# Shaping an antibody against a putative Se/S carrier protein

The target is a bacterial protein annotated as a putative Se/S carrier protein-like domain-containing protein, and the sequence here may be just one domain of it. The binder, an antibody Fv, sits on a site made of strands and loops.

Target: MKESYSVVIFYSTSAAIKTESLAKKVKLEVKLIPVPRHLSSDCGICLRFNSEDKQKIEEILKENKIEYENIYKI

Starting antibody: VH: EVQLVQSGAEVKKPGSSVKVSCKASGYSFQFYGISWVRQAPGQGLEWMGEIEHFADAAYYAQKFQGRVTITADESTSTAYMELSSLRSEDTAVYYCARFSNGGYVLDYWGQGTLVTVSS VL: NFMLTQPHSVSESPGKTVTISCTRSSGSIEKNYVQWYQQRPGSAPTTVIYRGNNRPSGVPDRFSGSIDSSSNSASLTISGLKTEDEADYYCQSSDIELKVDVFGGGTKLTVL

Structure prediction before any mutation:
Amino acid sequence: MKESYSVVIFYSTSAAIKTESLAKKVKLEVKLIPVPRHLSSDCGICLRFNSEDKQKIEEILKENKIEYENIYKI
Amino acid sequence: EVQLVQSGAEVKKPGSSVKVSCKASGYSFQFYGISWVRQAPGQGLEWMGEIEHFADAAYYAQKFQGRVTITADESTSTAYMELSSLRSEDTAVYYCARFSNGGYVLDYWGQGTLVTVSS
Amino acid sequence: NFMLTQPHSVSESPGKTVTISCTRSSGSIEKNYVQWYQQRPGSAPTTVIYRGNNRPSGVPDRFSGSIDSSSNSASLTISGLKTEDEADYYCQSSDIELKVDVFGGGTKLTVL
């Protein structure tokens, strides 16, 4: 089966970096990447994660009060 | 300084394949896509496709769909373009170029690789 | 897909101003961004304008870009022409939804 990725789009680069750090501490596979060209965003980077980890990513964002613009499956 | 260094010129027979490499240095490879653009002698630029290796995605111009494969190896910071079923009209200089998603632009270009297809 | 149409050639005298047009056959040129590349003989292209009207560092401010949504076209304007501006110029635009890029046919600029 093909792996499925999602991205979370942030309002700032610092939020993306913070979320990456928090996700790595709980051993989630994440990567900072450029916002894919079809997703048009003013913040130039986003955090890629495996789509099955969406709930865990959402919990990190909520617990740490990190504002984000959207989550997209890519 | 950003550099894209391509493999050397090749002479190929019709019906064969060519694979051109593009080694990137001077930047974080994961933050930029690589596009491939060719230019036949005396002709204009022609976009072939792009890899967004950070998103595990490749995109191709319709003209080349089925004949071109673009890949990347993050461990060596190298992109590859393979063109199969070569014809004489595939004789061209093949460029790789770095795509900046923020600028929507090919901001750095390789030196070009001449591929000559002759019988 | 769409096409980008440029004049085949333009010429003008040193010190004058030239405008090179780029017309998109379908889809909005404004929504899909336009880039301009300069290519001298024997060299790889270099960027002179991106996203319609932005200049990379090192490109003189006598290079400017504009978009005309009503004609679905972009323009590259070069003022104060110098002999070193003699080159081929290509516009490029995208279809963001289909994830493809297209180049115009190119314009040979002669400075006489």

The site comprises target Y5, K31, L32, I33, P34 and R48 in strands, and V35, P36, R37, H38 and I74 in loops. Antibody residues are marked heavy-chain or light-chain and numbered sequentially along each chain. Every structure and outcome here is computed, with nothing measured. Each round mutates the running best, initially the starting antibody.

## Round 1: Heavy-chain N101D

Heavy-chain N101, in CDR-H3, rests against target P34 and hydrogen-bonds to the V35 backbone. Were the binder to carry N101D, how would it fare against the running best?

Likely worse, so the starting antibody stays. The variant cannot be placed reliably on the target. Aspartate has much the same shape as asparagine, but its side chain cannot donate a hydrogen bond, and its charge may be costly so close to the target's backbone.

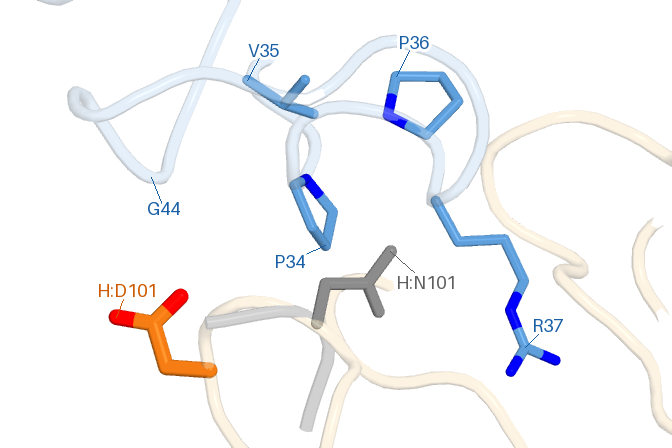
Heavy-chain N101D laid onto the earlier pose near target P34, V35, P36 and R37, with the old side chain gray, the new one orange and target residues blue. Throughout, dashed lines are the polar contacts of just the one model drawn; the text counts only contacts that most of the models share.

## Round 2: Heavy-chain F54I/Y59W

In CDR-H2, heavy-chain F54 lies against target I33 and P34 and makes a backbone hydrogen bond to R48, while heavy-chain Y59 only grazes target H38. How would F54I/Y59W change the interaction?

It is predicted to weaken it, and the pair is dropped. No dependable complex emerges. Isoleucine may cover the nonpolar patch less well than a flat ring, or tryptophan may crowd its neighbors; this round cannot separate the two.

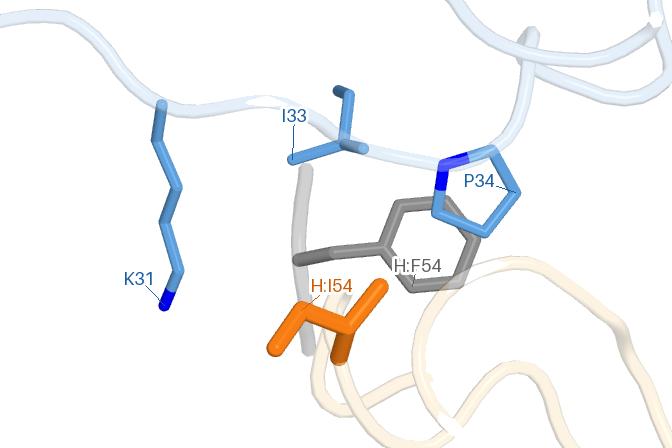
Heavy-chain F54I beside target K31, I33 and P34.

## Round 3: Heavy-chain F99D/light-chain D101T

Heavy-chain F99, in CDR-H3, presses against target R37, and light-chain D101, in CDR-L3, forms a salt bridge with it. Is F99D/D101T better, worse or a tie?

Worse, by prediction, and neither mutation is kept. The new contacts are uncertain. The pair removes both a ring and a salt bridge from the arginine's surroundings, and an acid at a different position apparently does not compensate.

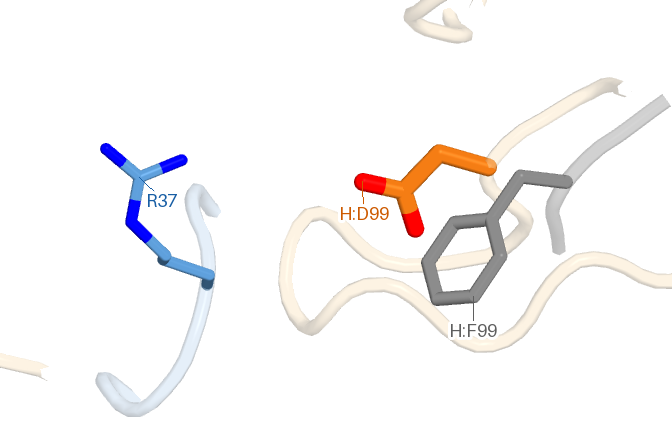
Heavy-chain F99D beside target R37.

## Round 4: Heavy-chain Q30D/F31M

In CDR-H1, heavy-chain Q30 touches target K31, and heavy-chain F31 spans target L32, I33 and P34. Is binding preserved in the Q30D/F31M variant?

Predicted binding is preserved and improved, making this the running best. Heavy-chain D30 forms a salt bridge with target K31, and heavy-chain M31 rests on target P34. Elsewhere, heavy-chain E74 loses its own bridge to that lysine, and heavy-chain Y104 loses its hydrogen bond to the target R37 backbone. The new charge pair may be better placed, or flexible methionine may fit more easily, but neither can be credited alone.

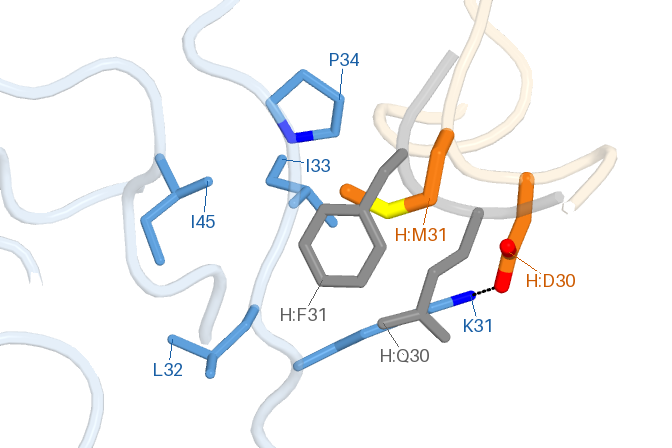
Heavy-chain Q30D/F31M beside target K31, L32, I33 and P34.

## Round 5: Heavy-chain F54Q

Heavy-chain F54 still covers target I33 and P34, with its backbone hydrogen bond to R48. How would a binder carrying F54Q compare with the running best?

Likely far worse, so phenylalanine stays. The modelling finds no convincing arrangement for the variant. A polar, flexible amide is probably a poor partner for the hydrocarbon surfaces of isoleucine and proline.

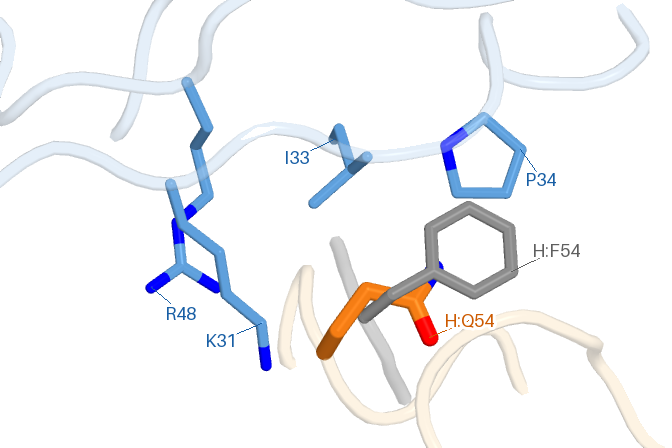
Heavy-chain F54Q laid onto the earlier pose near target K31, I33, P34 and R48.

## Round 6: Heavy-chain F54Y

F54Y adds a hydroxyl to the same heavy-chain ring that covers target I33 and P34. What would it do to the interaction?

It is expected to weaken it, and is set aside. Tyrosine keeps both packing contacts and the backbone hydrogen bond to target R48, so the contacts do not explain the loss. One possibility is that this spot disfavors polar groups even on a ring.

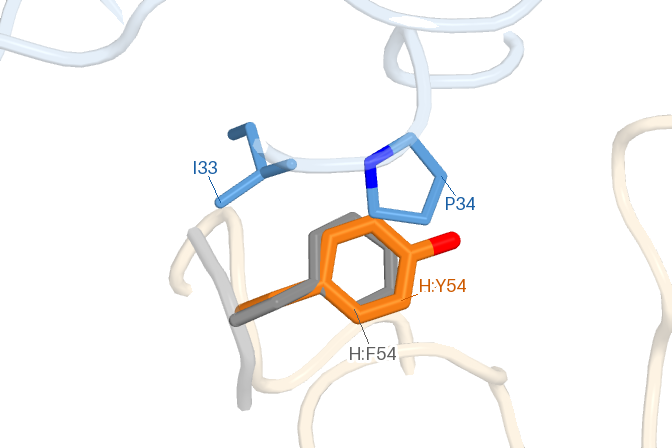
Heavy-chain F54Y beside target I33 and P34.

## Round 7: Heavy-chain M31K/V105A

Heavy-chain M31 rests on target P34, while heavy-chain V105, in CDR-H3, has no consistent contact with the target. Does M31K/V105A come out better, worse or tied?

Far worse in the prediction, and both mutations are discarded. How the variant would sit is unclear. Lysine may bring an unwelcome charge to a nonpolar patch, and alanine may leave CDR-H3 less well supported; either could be responsible.

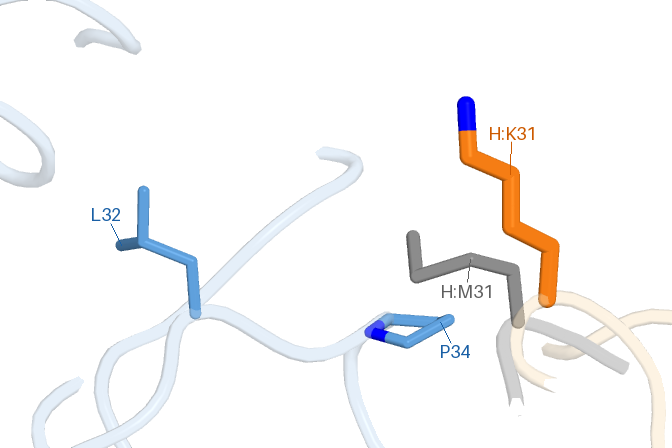
Heavy-chain M31K beside target L32 and P34.

## Round 8: Heavy-chain F99L/light-chain I96P

Heavy-chain F99 lies against target R37, while light-chain I96, in CDR-L3, makes no lasting target contact in the running best. Does binding hold up with F99L/I96P?

No, predicted binding is greatly reduced, and the running best stands. There is no trustworthy complex to inspect. Leucine lacks the aromatic face that suits arginine, but proline could also distort CDR-L3, so the cause remains open.

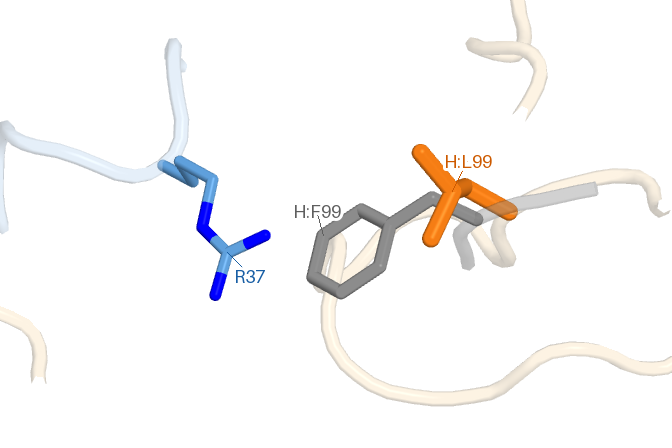
Heavy-chain F99L beside target R37.

## Round 9: Heavy-chain D56N

Heavy-chain D56, in CDR-H2, just brushes target Y5. With D56N, how would the binder fare relative to the running best?

Likely on par, so aspartate is retained. Asparagine settles against target Y5 without a clear benefit, suggesting that the charge here matters little.

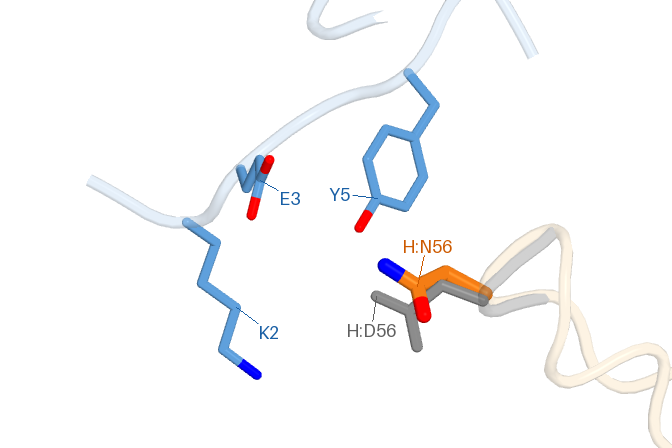
Heavy-chain D56N beside target K2, E3 and Y5.

## Round 10: Light-chain D101Y

Light-chain D101 forms a salt bridge with target R37. How would D101Y alter the interaction?

It is predicted to weaken it sharply, and is not carried forward. The variant's position on the target is unresolved. Tyrosine removes the negative charge and adds bulk, probably leaving the arginine with less charge compensation and less room.

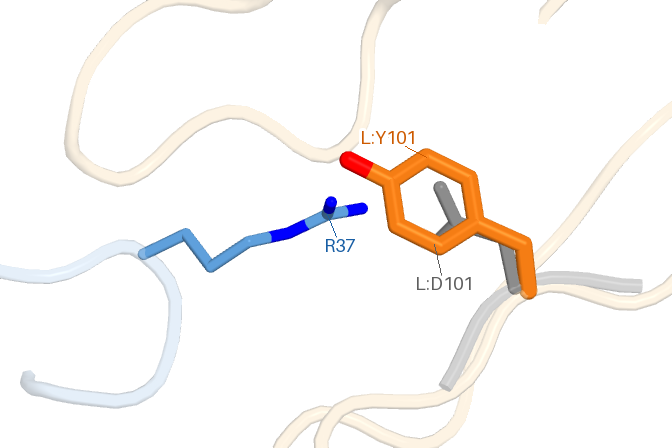
Light-chain D101Y laid onto the earlier pose near target R37.

## Round 11: Heavy-chain E50Q

Heavy-chain E50, in CDR-H2, lies against target R37 and also forms a salt bridge with it. Would you call E50Q better, worse or a tie?

Better, as computed, and it joins the running best. Glutamine stays against the arginine and replaces the salt bridge with a hydrogen bond. With heavy-chain E52 and light-chain D101 nearby, a neutral amide may ease repulsion among the acids and cost less to withdraw from water.

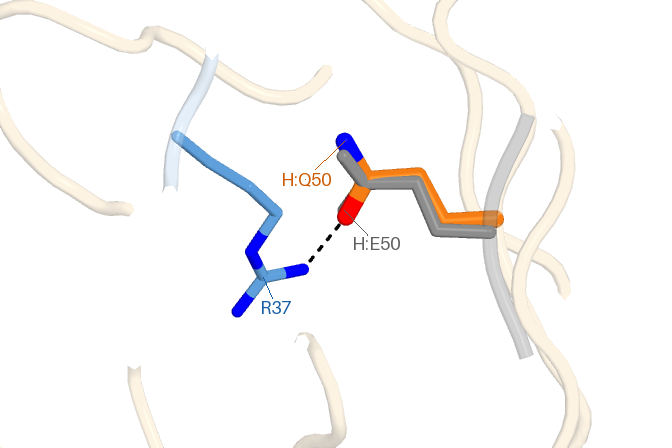
Heavy-chain E50Q beside target R37.

## Round 12: Heavy-chain Y104K

In the current running best, heavy-chain Y104 of CDR-H3 flanks target R37 and hydrogen-bonds to both its side chain and its backbone. Is binding maintained with Y104K?

No, it is expected to fall steeply, so tyrosine stays. No reliable binding geometry is found. Lysine gives up the ring and hydroxyl, and its positive charge would probably repel the arginine.

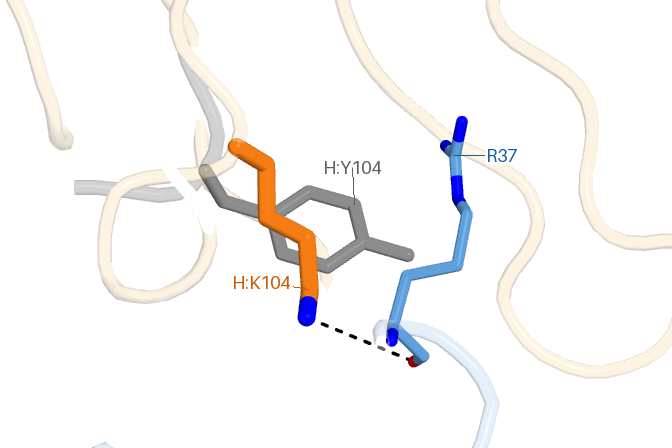
Heavy-chain Y104K beside target R37.

## Round 13: Heavy-chain A55I

Heavy-chain A55, in CDR-H2, makes only glancing contact with target Y5 and I74. Were the binder to carry A55I, where would it stand against the running best?

Likely far better, and it becomes the running best. Isoleucine nestles against target P36 and I74, although heavy-chain Q50 now keeps only its hydrogen bond to target R37. The larger branched side chain probably buries nonpolar surface that alanine leaves uncovered.

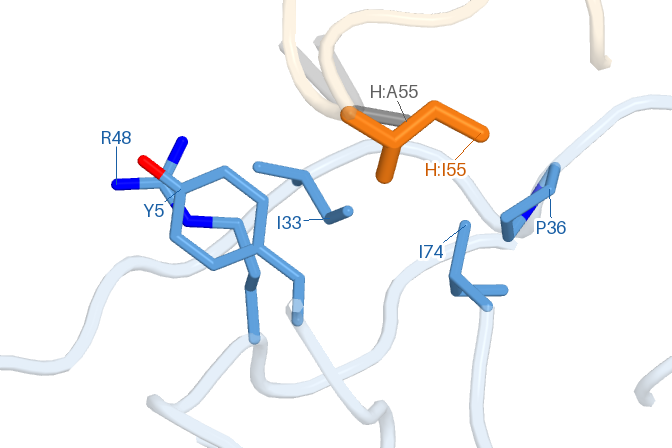
Heavy-chain A55I beside target Y5, I33, P36, R48 and I74.

## Round 14: Heavy-chain Y59A/N101D

Heavy-chain Y59 now leans on target R37, while heavy-chain N101 still touches target P34 and hydrogen-bonds to the V35 backbone. How would Y59A/N101D affect the interaction?

It is predicted to weaken it greatly, and neither mutation stays. The modelled complex is too uncertain to read. N101D alone is unfavorable in round 1, and removing a ring from beside the arginine may add to the cost, though the two rounds start from different designs.

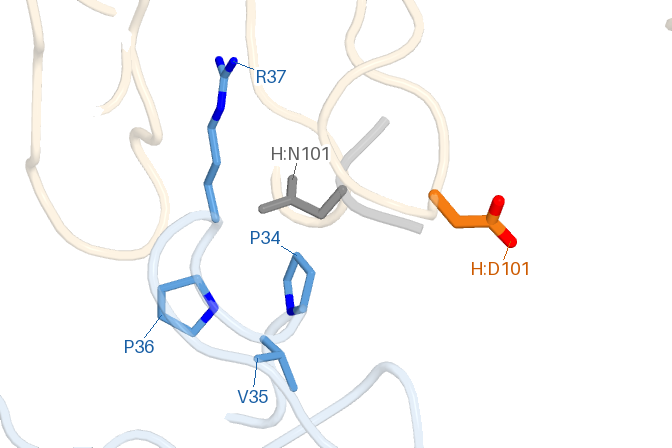
Heavy-chain N101D beside target P34, V35, P36 and R37.

## Round 15: Heavy-chain E52Q/light-chain K99V

Heavy-chain E52, in CDR-H2, touches target R37 and hydrogen-bonds to its backbone. Light-chain K99, in CDR-L3, lies along target R37 and H38. Is binding preserved with E52Q/K99V?

No, computed binding is much reduced, and the pair is rejected. Both new residues keep the old contacts. Elsewhere, heavy-chain Y59 loses its contact with target R37, heavy-chain Q50 regains its packing there, and heavy-chain D56 meets target K2. These shifts do not readily explain so large a drop; the loss of either charge may matter.

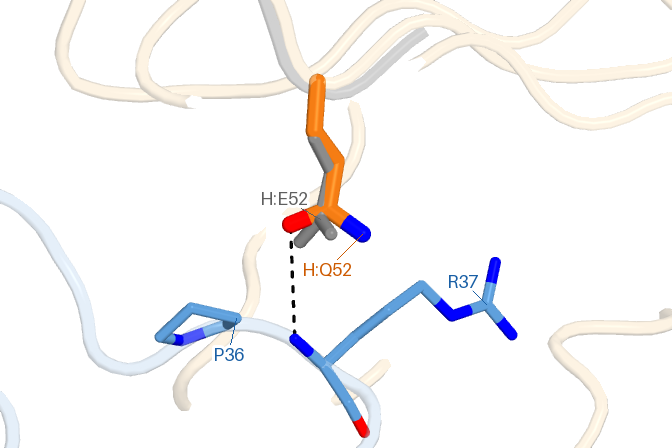
Heavy-chain E52Q beside target P36 and R37.

## The overall best

The best design carries heavy-chain Q30D/F31M/E50Q/A55I, from rounds 4, 11 and 13, with the light chain unchanged. It is predicted to bind far better than the start, and its interface is modelled with confidence.

Final antibody: VH: EVQLVQSGAEVKKPGSSVKVSCKASGYSFDMYGISWVRQAPGQGLEWMGQIEHFIDAAYYAQKFQGRVTITADESTSTAYMELSSLRSEDTAVYYCARFSNGGYVLDYWGQGTLVTVSS VL: NFMLTQPHSVSESPGKTVTISCTRSSGSIEKNYVQWYQQRPGSAPTTVIYRGNNRPSGVPDRFSGSIDSSSNSASLTISGLKTEDEADYYCQSSDIELKVDVFGGGTKLTVL

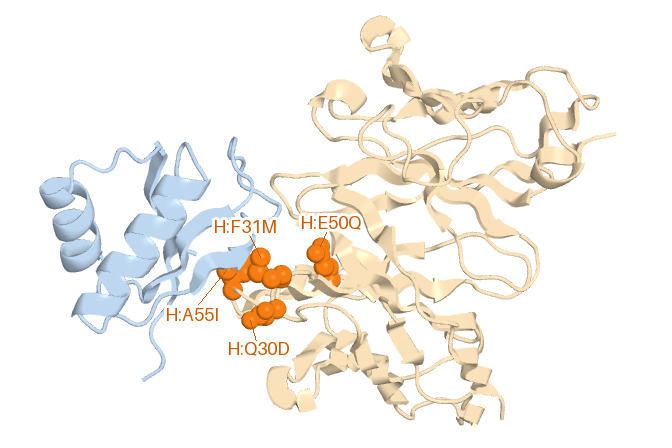
The whole final complex, with the target pale blue, the binder pale orange and side chains that differ from the start as orange spheres.

## What this target wants

The predictions favor enclosing target R37 with aromatic rings at heavy-chain 99 and 104, and perhaps 59, an acid at light-chain 101, and a neutral amide at heavy-chain 50. Heavy-chain E52 and light-chain K99 are best retained, although they, like heavy-chain F99 and Y59, are tested only in pairs.

Across target I33, P34, P36 and I74, the predictions favor nonpolar cover from phenylalanine at heavy-chain 54 and isoleucine at 55. Asparagine at heavy-chain 101 suits the target V35 backbone, and heavy-chain D30 with M31 suits the stretch from target K31 to P34. Heavy-chain 56 accepts either aspartate or asparagine.

They argue against polar groups at heavy-chain 54, an acid at heavy-chain 101, lysine at heavy-chain 104 and possibly 31, and a bulky neutral residue at light-chain 101. Each salt bridge needs its own judgment: of the two acids that initially pair with target R37, the predictions favor keeping the light-chain aspartate and turning the heavy-chain glutamate into glutamine.